Nanobody variants against a Defluviimonas phosphatase family protein

The target is a protein-tyrosine phosphatase family protein from an unclassified Defluviimonas, possibly a single domain of it.

Target sequence: MFDDIRPERVMSDYFGPTGFFWLVPGLLGGAARPGLGAPMERDLAALARVGARLLVTLTEEWEPDVQAIESQGMASLYVPVPDRMPPSVEQMIMICREVERRLEAGQAVVHHCHAGKGRTGTALVAQLIWRGLPPAEALAVARQRNPRWVESAEQEDFLERFGAVVSQMRP

Starting nanobody, numbered sequentially along the chain: EVQLVESGGGLVQAGGSLRLFCAASGFTFRLYPMAWLRQAPGKRREWVALIFEDGSPFYADSVKDRFTISRDNAKNTVSLQMNSLKPEDTAIYFCARARRAQYDLWGQGTQVTVSS

Predicted complex (target, then binder):
Amino acid sequence: MFDDIRPERVMSDYFGPTGFFWLVPGLLGGAARPGLGAPMERDLAALARVGARLLVTLTEEWEPDVQAIESQGMASLYVPVPDRMPPSVEQMIMICREVERRLEAGQAVVHHCHAGKGRTGTALVAQLIWRGLPPAEALAVARQRNPRWVESAEQEDFLERFGAVVSQMRP
Amino acid sequence: EVQLVESGGGLVQAGGSLRLFCAASGFTFRLYPMAWLRQAPGKRREWVALIFEDGSPFYADSVKDRFTISRDNAKNTVSLQMNSLKPEDTAIYFCARARRAQYDLWGQGTQVTVSS
Repeated sequence: MFDDIRPERVMSDYFGPTGFFWLVPGLLGGAARPGLGAPMERDLAALARVGARLLVTLTEEWEPDVQAIESQGMASLYVPVPDRMPPSVEQMIMICREVERRLEAGQAVVHHCHAGKGRTGTALVAQLIWRGLPPAEALAVARQRNPRWVESAEQEDFLERFGAVVSQMRP
Repeated sequence: EVQLVESGGGLVQAGGSLRLFCAASGFTFRLYPMAWLRQAPGKRREWVALIFEDGSPFYADSVKDRFTISRDNAKNTVSLQMNSLKPEDTAIYFCARARRAQYDLWGQGTQVTVSS
């Protein structure tokens, strides 16, 4: 098989945040909050080592340590979202534009919230919708990688609304 | 001039195999996810398989481990290898481009009929 699976096998060596999965191998992934089960610097170094260049933090209850993230060669994007809720449409458009710029440049992006499931999954599925997929397929595709992504009805309902917004947007 | 053209459909016995082929033209193929969907008589069209620009494949649970989607960005083609076919796989199969949260370009469809 090809080497895009290797970051996940390296993560099985327990040096990065829990719940790390690539949705798109080597480019787009999700994880739990750095620093929960190991020192912050170790978790951030592990994310950088698997290739992340942008870390998107989706927690309103926890602000990212931007200097620590940047010391590992990653950029930080902070978009606070209440737990179990989706971001606003405006927040998600801003995330999708920045993430897509990174992906087009071949730079990997990792999203995180607290557990790496609800808010992280919502942003990941929304990025697939932004990249072209209809909402139902985007959700199904994401859940084949991690069945725990997207936790609440509010998050699921948002993804349908986001699809409608994206379908009506001009390039 | 922007089009998807499917081929490879036909009649096959249960347990058999069939390969569908989709040729794309008139757009920058390598930039888009591509999908196969199917519609059985009296049923809604359903997603079968999807392949991202980088070749990462995904499958509906009903076809997982039996079907293989692949793409060749140099030749602008998407293929669907269908093995261990069942009568339930009988449907019109469509190739589609995913763009802007919808399938915005479709092939004409090719009939696959699996006899018992």

All structures and binding effects here are computed predictions that experiments would have to confirm.

Q: What does p.Arg99Asp/p.Gln102Arg do in the nanobody's CDR3?

A: It is expected to hurt badly, so the starting design stays. Both original residues hydrogen-bond, backbone to backbone, with the target's Gly132. Asp99 keeps its bond, while Arg102 loses it and only brushes the target. That loss may matter, though the mutations are not tested apart here.

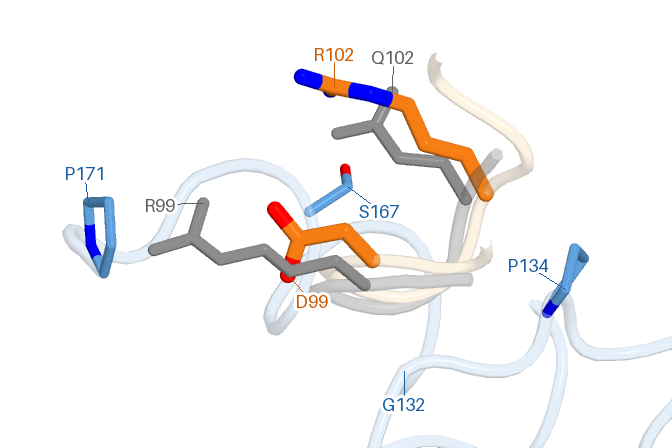
The p.Arg99Asp/p.Gln102Arg sites near target Gly132, Pro134 and Ser167, with old side chains gray, new ones orange and target residues blue. These views use one predicted model apiece and draw its polar contacts as dashes; some don't hold up in repeat predictions, and the text doesn't count them.

Q: How does p.Glu53Tyr/p.Tyr103Lys fare?

A: The pair is expected to hurt severely and is dropped. In CDR2, Glu53 forms a salt bridge with the target's Arg131, which neutral tyrosine cannot replace. In CDR3, Tyr103 rests on target Pro134 and Glu137 and hydrogen-bonds to the latter. The variant cannot be placed reliably, so its contacts are unknown.

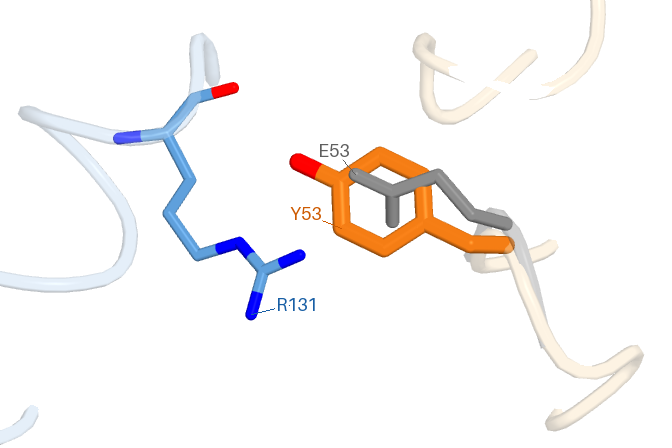
The p.Glu53Tyr site beside target Arg131, with the variant overlaid on the earlier pose.

Q: What happens with p.Leu50Phe in CDR2?

A: Binding is expected to stay about the same, and Leu50 remains. Either side chain lies against the target's Leu133, but the pose shifts. The nanobody's Pro33 and Phe52 leave Leu133, Asp54 replaces Glu53 in the salt bridge with target Arg131, and Asp61 bonds to target Gln144. Gains and losses appear to cancel.

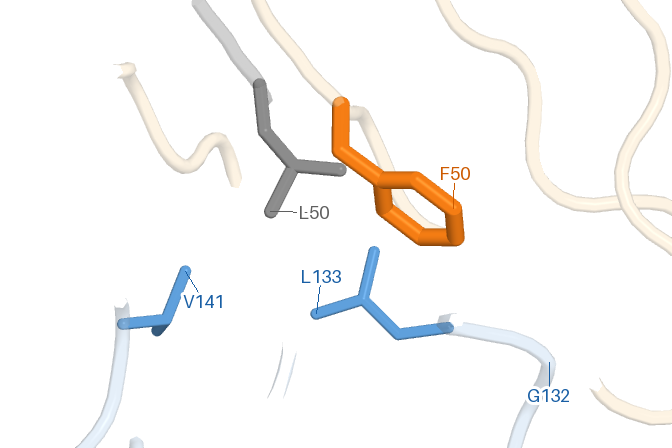
The p.Leu50Phe site with target Gly132, Leu133 and Val141.

Q: And p.Pro57Ile, further along CDR2?

A: This mutation is expected to help, and it joins the best design so far. Pro57 has no lasting target contact, and Ile57 only grazes target Arg145. Elsewhere, the nanobody's Asp54 gains a salt bridge and Phe52 a packing contact with target Arg131, and Trp47 reaches target Gln144, although Pro33's packing and Tyr103's hydrogen bond are lost. Removing proline's backbone constraint may let the loop settle differently.

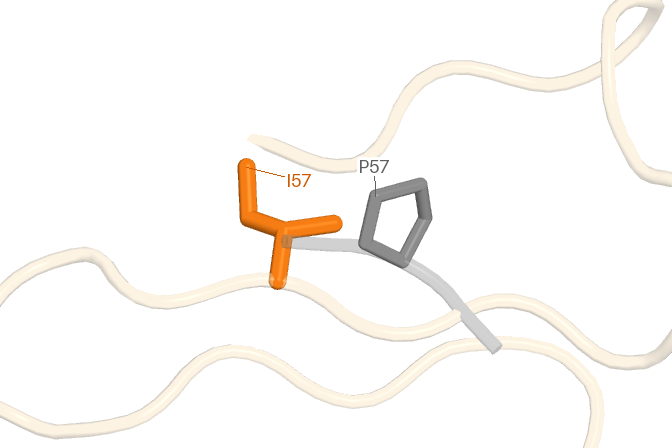
The p.Pro57Ile site, with no target residue near enough to draw.

Q: What is the effect of p.Asp54Leu/p.Ala101Gln?

A: It is expected to hurt greatly, and neither mutation is kept. Leu54 cannot maintain the salt bridge with target Arg131. In CDR3, Gln101 retains alanine's contacts and adds hydrogen bonds to the backbone of target Ile129 and Ser167. However, the nanobody's Ala98 leaves target Leu133, and Arg99 loses its bond to Gly132. Lost charge pairing or a crowded CDR3 could outweigh the new bonds.

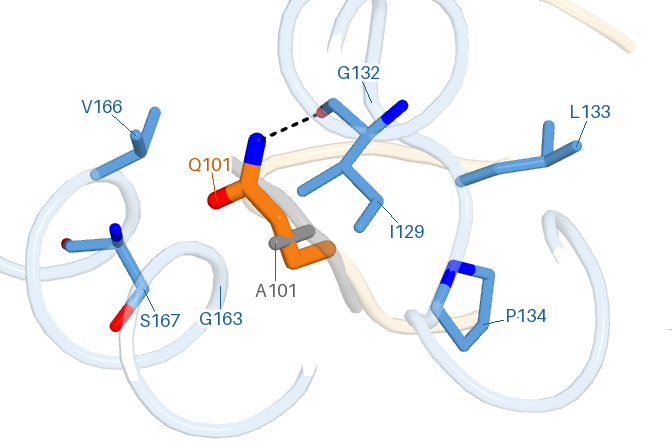
The p.Ala101Gln site among target Ile129, Gly132, Gly163, Val166 and Ser167.

Q: How does position 50 respond to p.Leu50Tyr?

A: On its own it is expected to hurt a great deal, so leucine stays. Tyr50 still touches the target's Leu133, and the contacts do not explain the drop. Since phenylalanine was tolerated in the starting design, the added hydroxyl may be poorly accommodated in this greasy spot.

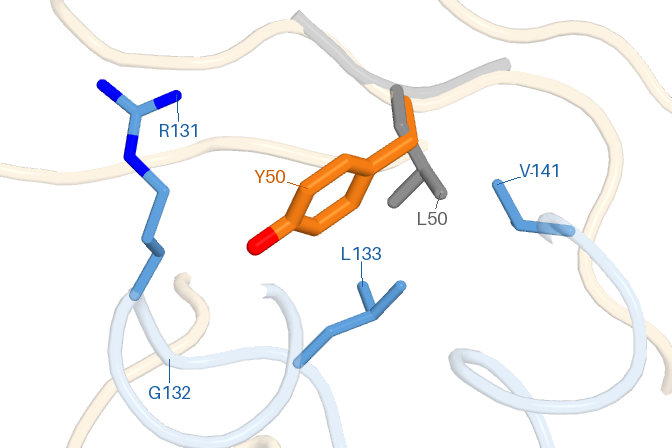
The p.Leu50Tyr site with target Arg131, Leu133 and Val141.

Q: What about p.Leu50Phe/p.Arg100Val?

A: This combination is expected to hurt sharply and is discarded. No dependable pose emerges. Before the change, Arg100 in CDR3 stretches along target Ser167, Arg170 and Pro171 and bonds to the backbone of Met169. Phe50 alone made little difference earlier, which casts suspicion on the short valine, though that test preceded Ile57.

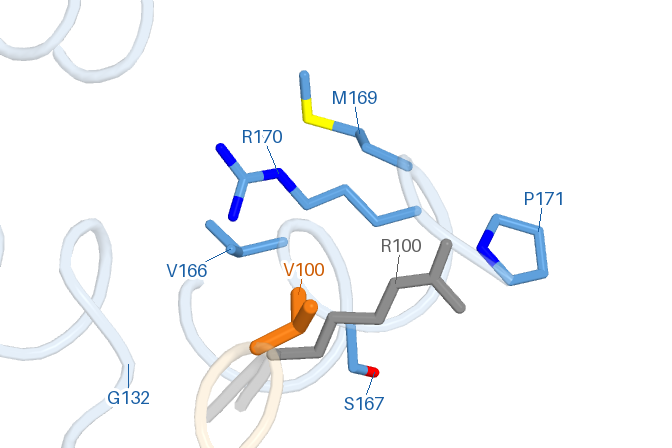
The p.Arg100Val site facing target Ser167, Met169, Arg170 and Pro171.

Q: Where does p.Pro33Val/p.Arg99Ser lead?

A: The pair is expected to help, and both mutations are carried forward. In CDR1, Val33 skims target Arg131 and Leu133 just as proline does. Ser99 preserves the backbone bond to target Gly132, which needs no long side chain. The nanobody's framework Asp61 gains a backbone hydrogen bond to target Gln144. These modest differences do not reveal which mutation matters.

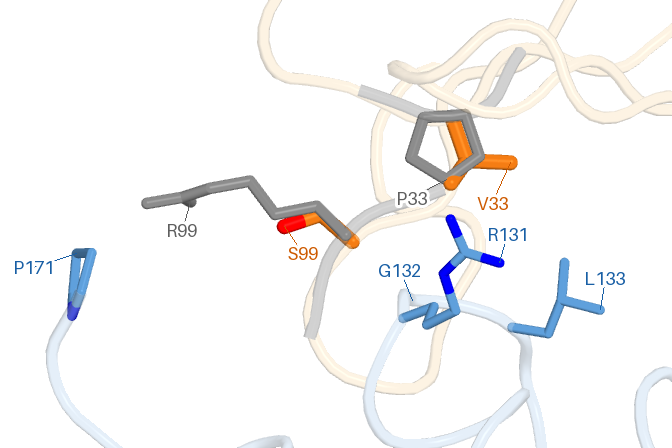
The p.Pro33Val/p.Arg99Ser sites near target Arg131, Gly132 and Leu133.

Q: What follows from p.Ser99Asp?

A: Essentially no change in binding is expected, so Ser99 stays. Aspartate makes the same backbone bond to target Gly132, and the nanobody's Arg100 picks up target Val166. This tolerance suggests that Arg102 was the larger problem in the first variant, although the surrounding sequence now differs.

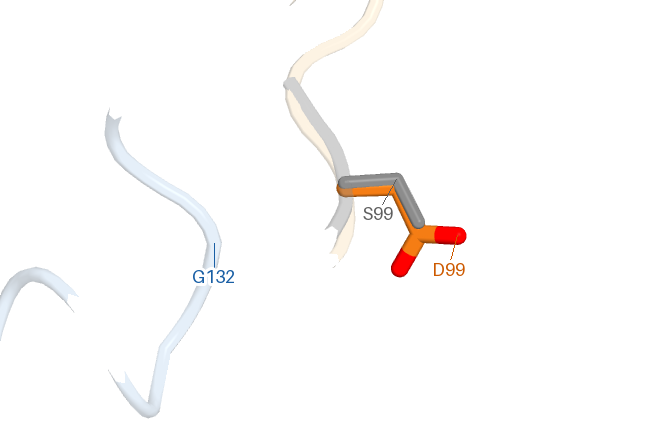
The p.Ser99Asp site next to target Gly132.

Q: What does p.Ile57Trp bring to CDR2?

A: Tryptophan is expected to hurt, and Ile57 is retained. Both residues make only glancing contact with the target's Arg145, so the large ring adds no real packing. The contacts leave the decline unexplained.

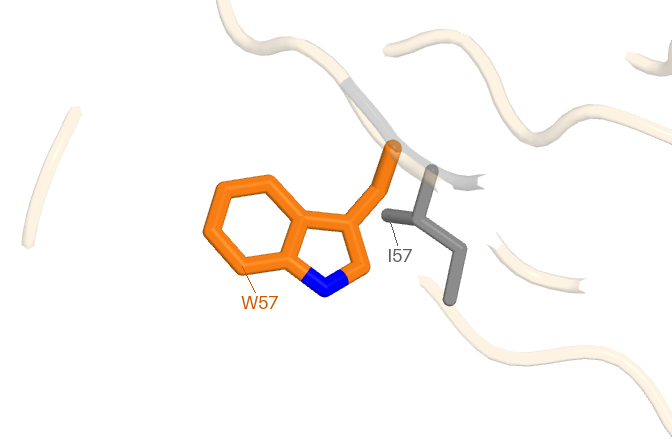
The p.Ile57Trp site, with no target residue within drawing range.

Q: How do the aromatic residues of p.Asp54Trp/p.Gln102Phe perform?

A: Together they are expected to hurt considerably and are set aside. Trp54 lies against target Arg131 but gives up the salt bridge. Phe102 keeps the backbone bond to target Gly132 and adds contact with Ser167, while the nanobody's Asp61 loses hold of target Gln144. As with Leu54, the missing negative charge is a plausible but unisolated cause.

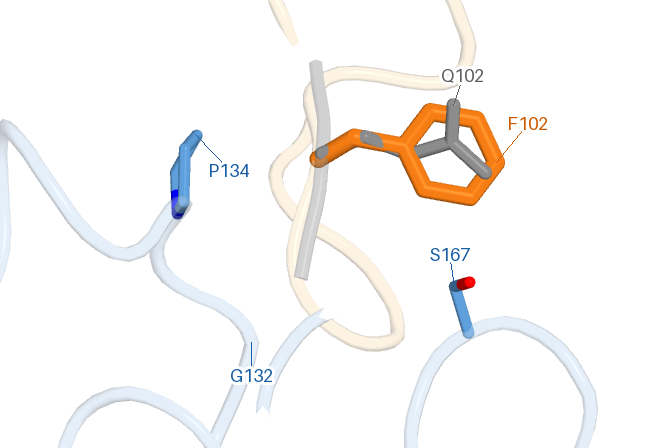
The p.Gln102Phe site with target Gly132, Pro134 and Ser167.

Q: What comes of p.Ser56Ile/p.Arg100Tyr?

A: This variant is expected to help and becomes the best design so far. In CDR2, Ser56 hardly reaches target Val24, whereas Ile56 sits against it. Tyr100 trades arginine's hydrogen bond and packing at target Ser167 for a spread across Val166, Met169, Arg170 and Pro171. Both new side chains suit these largely nonpolar surfaces, so either could contribute. The gain comes even though the nanobody's Arg97 now lies near the like-charged target Arg170.

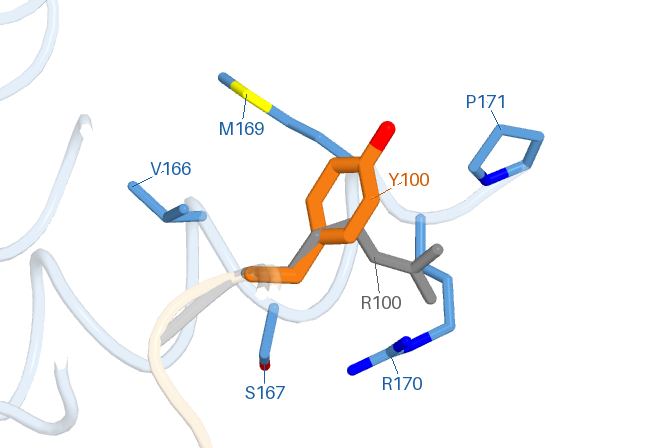
The p.Arg100Tyr site with target Val166, Met169, Arg170 and Pro171.

Q: What happens to CDR3 under p.Ala101Asn/p.Gln102His?

A: The change is expected to hurt heavily and is not adopted. Both positions lose their backbone bonds to target Gly132, as does Ser99, although Tyr100 gains one. Asn101 keeps target Gly163 but loses Val166, and His102 merely brushes Pro134. CDR3 appears to slip out of its former alignment with the target loop.

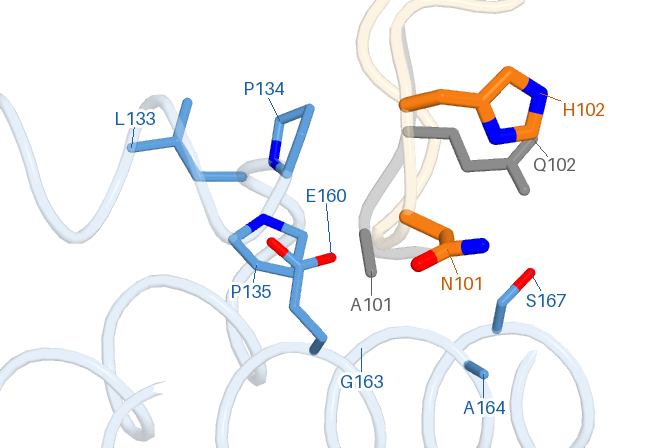
The p.Ala101Asn/p.Gln102His sites near target Pro134, Gly163 and Ser167.

Q: How does p.Phe58Trp/p.Gln102Glu compare?

A: It is expected to hurt markedly, leaving the best design so far unchanged. In CDR2, Trp58 keeps phenylalanine's contacts with target Leu23, Val24, Leu128 and Val141 and adds Arg145. Glu102 loses the bond to target Gly132 and the contact with Ser167, and the nanobody's Ala98 leaves target Leu133. The visible losses are in CDR3, though tryptophan may share the blame.

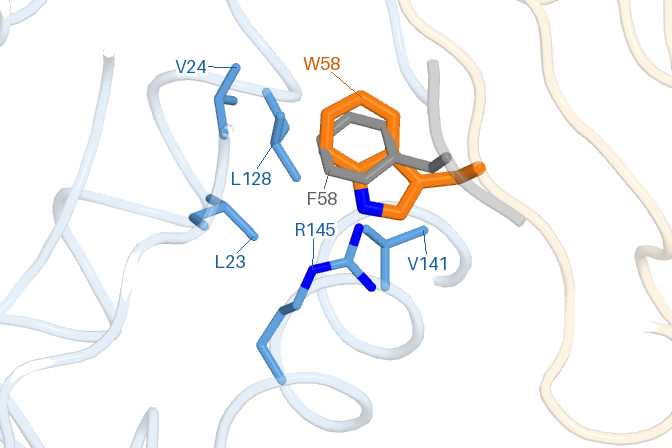
The p.Phe58Trp site with target Leu23, Val24, Leu128, Val141 and Arg145.

Q: What is the result of p.Phe52Pro/p.Ser99Thr?

A: These mutations are expected to hurt substantially and are left out. The variant has no trustworthy pose. Phe52 normally covers target Arg131 and Leu133, while Ser99 makes backbone bonds to Gly132 and Arg170. Position 99 has accepted varied side chains, so proline, which removes the aromatic ring and constrains CDR2, is the likelier cause.

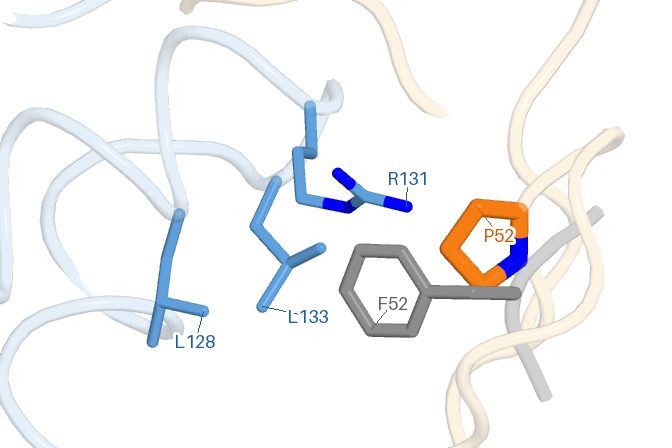
The p.Phe52Pro site with target Leu128, Arg131 and Leu133.

Q: And the leucines of p.Tyr59Leu/p.Ala98Leu?

A: They are expected to hurt, so neither is kept. In CDR2, Leu59 preserves the backbone bond to target Gln144. In CDR3, Leu98 touches target Pro134 as well as alanine's partner Leu133, but neighboring Ser99 loses its bond to target Gly132. Extra bulk may nudge CDR3 away, though Leu59 could also contribute.

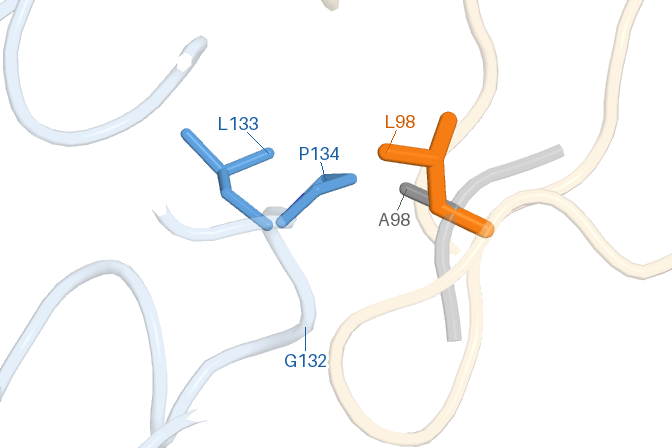
The p.Ala98Leu site beside target Gly132, Leu133 and Pro134.

Q: What does p.Phe52Arg/p.Tyr100Gly do?

A: It is expected to hurt severely and is not taken up. Its placement is too uncertain to assign contacts. Arginine would bring positive charge to where Phe52 meets target Arg131 and Leu133, and glycine removes the ring that covers target Val166, Met169, Arg170 and Pro171. Either could be damaging.

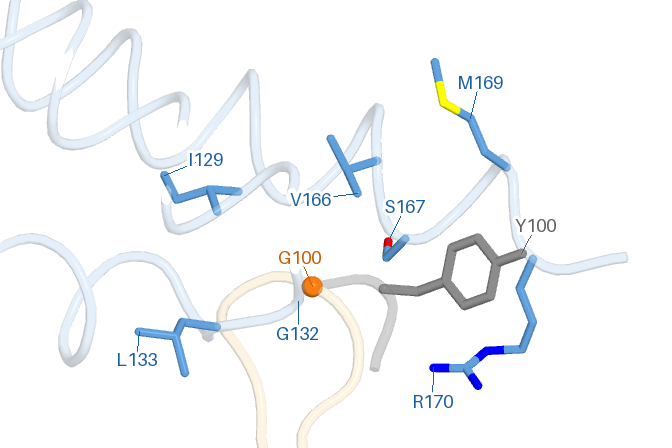
The p.Tyr100Gly site near target Val166, Met169 and Arg170, with the variant overlaid on the earlier pose.

The best design overall carries p.Pro33Val/p.Ser56Ile/p.Pro57Ile/p.Arg99Ser/p.Arg100Tyr. It is predicted to bind far better than the starting nanobody, and its interface is modelled with confidence.

Final sequence: EVQLVESGGGLVQAGGSLRLFCAASGFTFRLYVMAWLRQAPGKRREWVALIFEDGIIFYADSVKDRFTISRDNAKNTVSLQMNSLKPEDTAIYFCARASYAQYDLWGQGTQVTVSS

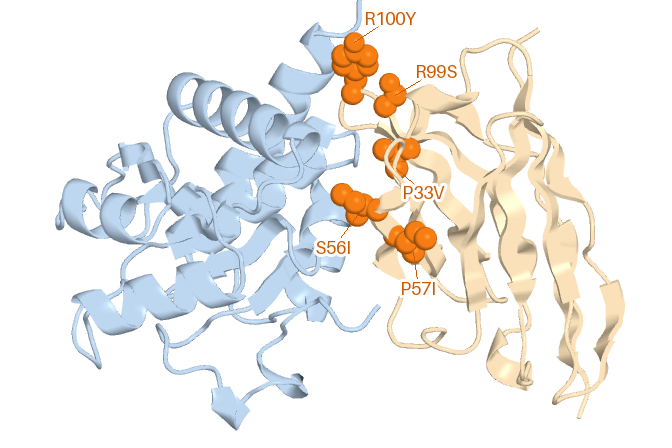
The final complex, with the target pale blue, the nanobody pale orange and side chains that differ from the start as orange spheres.

Q: What does this target want from a binder?

A: The predictions favor a CDR3 whose backbone bonds to target Gly132 through positions 99, 101 and 102. Position 99 accepts serine or aspartate, while small alanines at 98 and 101 and glutamine at 102 fare best among the variants tried. A large side chain at 100, preferably tyrosine, covers target Val166, Met169, Arg170 and Pro171. The nanobody's Tyr103 meets target Pro134 and Glu137, and its Asp104 pairs with Arg170.

In CDR2, the predictions favor hydrophobic Leu50 and Phe52 against target Leu133, acidic Glu53 and Asp54 facing target Arg131, and Ile56 and Phe58 on the nonpolar patch around target Val24. Isoleucine suits 57 despite making little contact. The nanobody's Trp47, Tyr59 and Asp61 hold target Gln144.

The clearest things to avoid are tyrosine at 50 and tryptophan at 57, each expected to hurt on its own. Paired mutations also argue, less directly, against removing the acids at 53 and 54, replacing Phe52, shrinking residue 100, or disturbing the backbone bonds to target Gly132.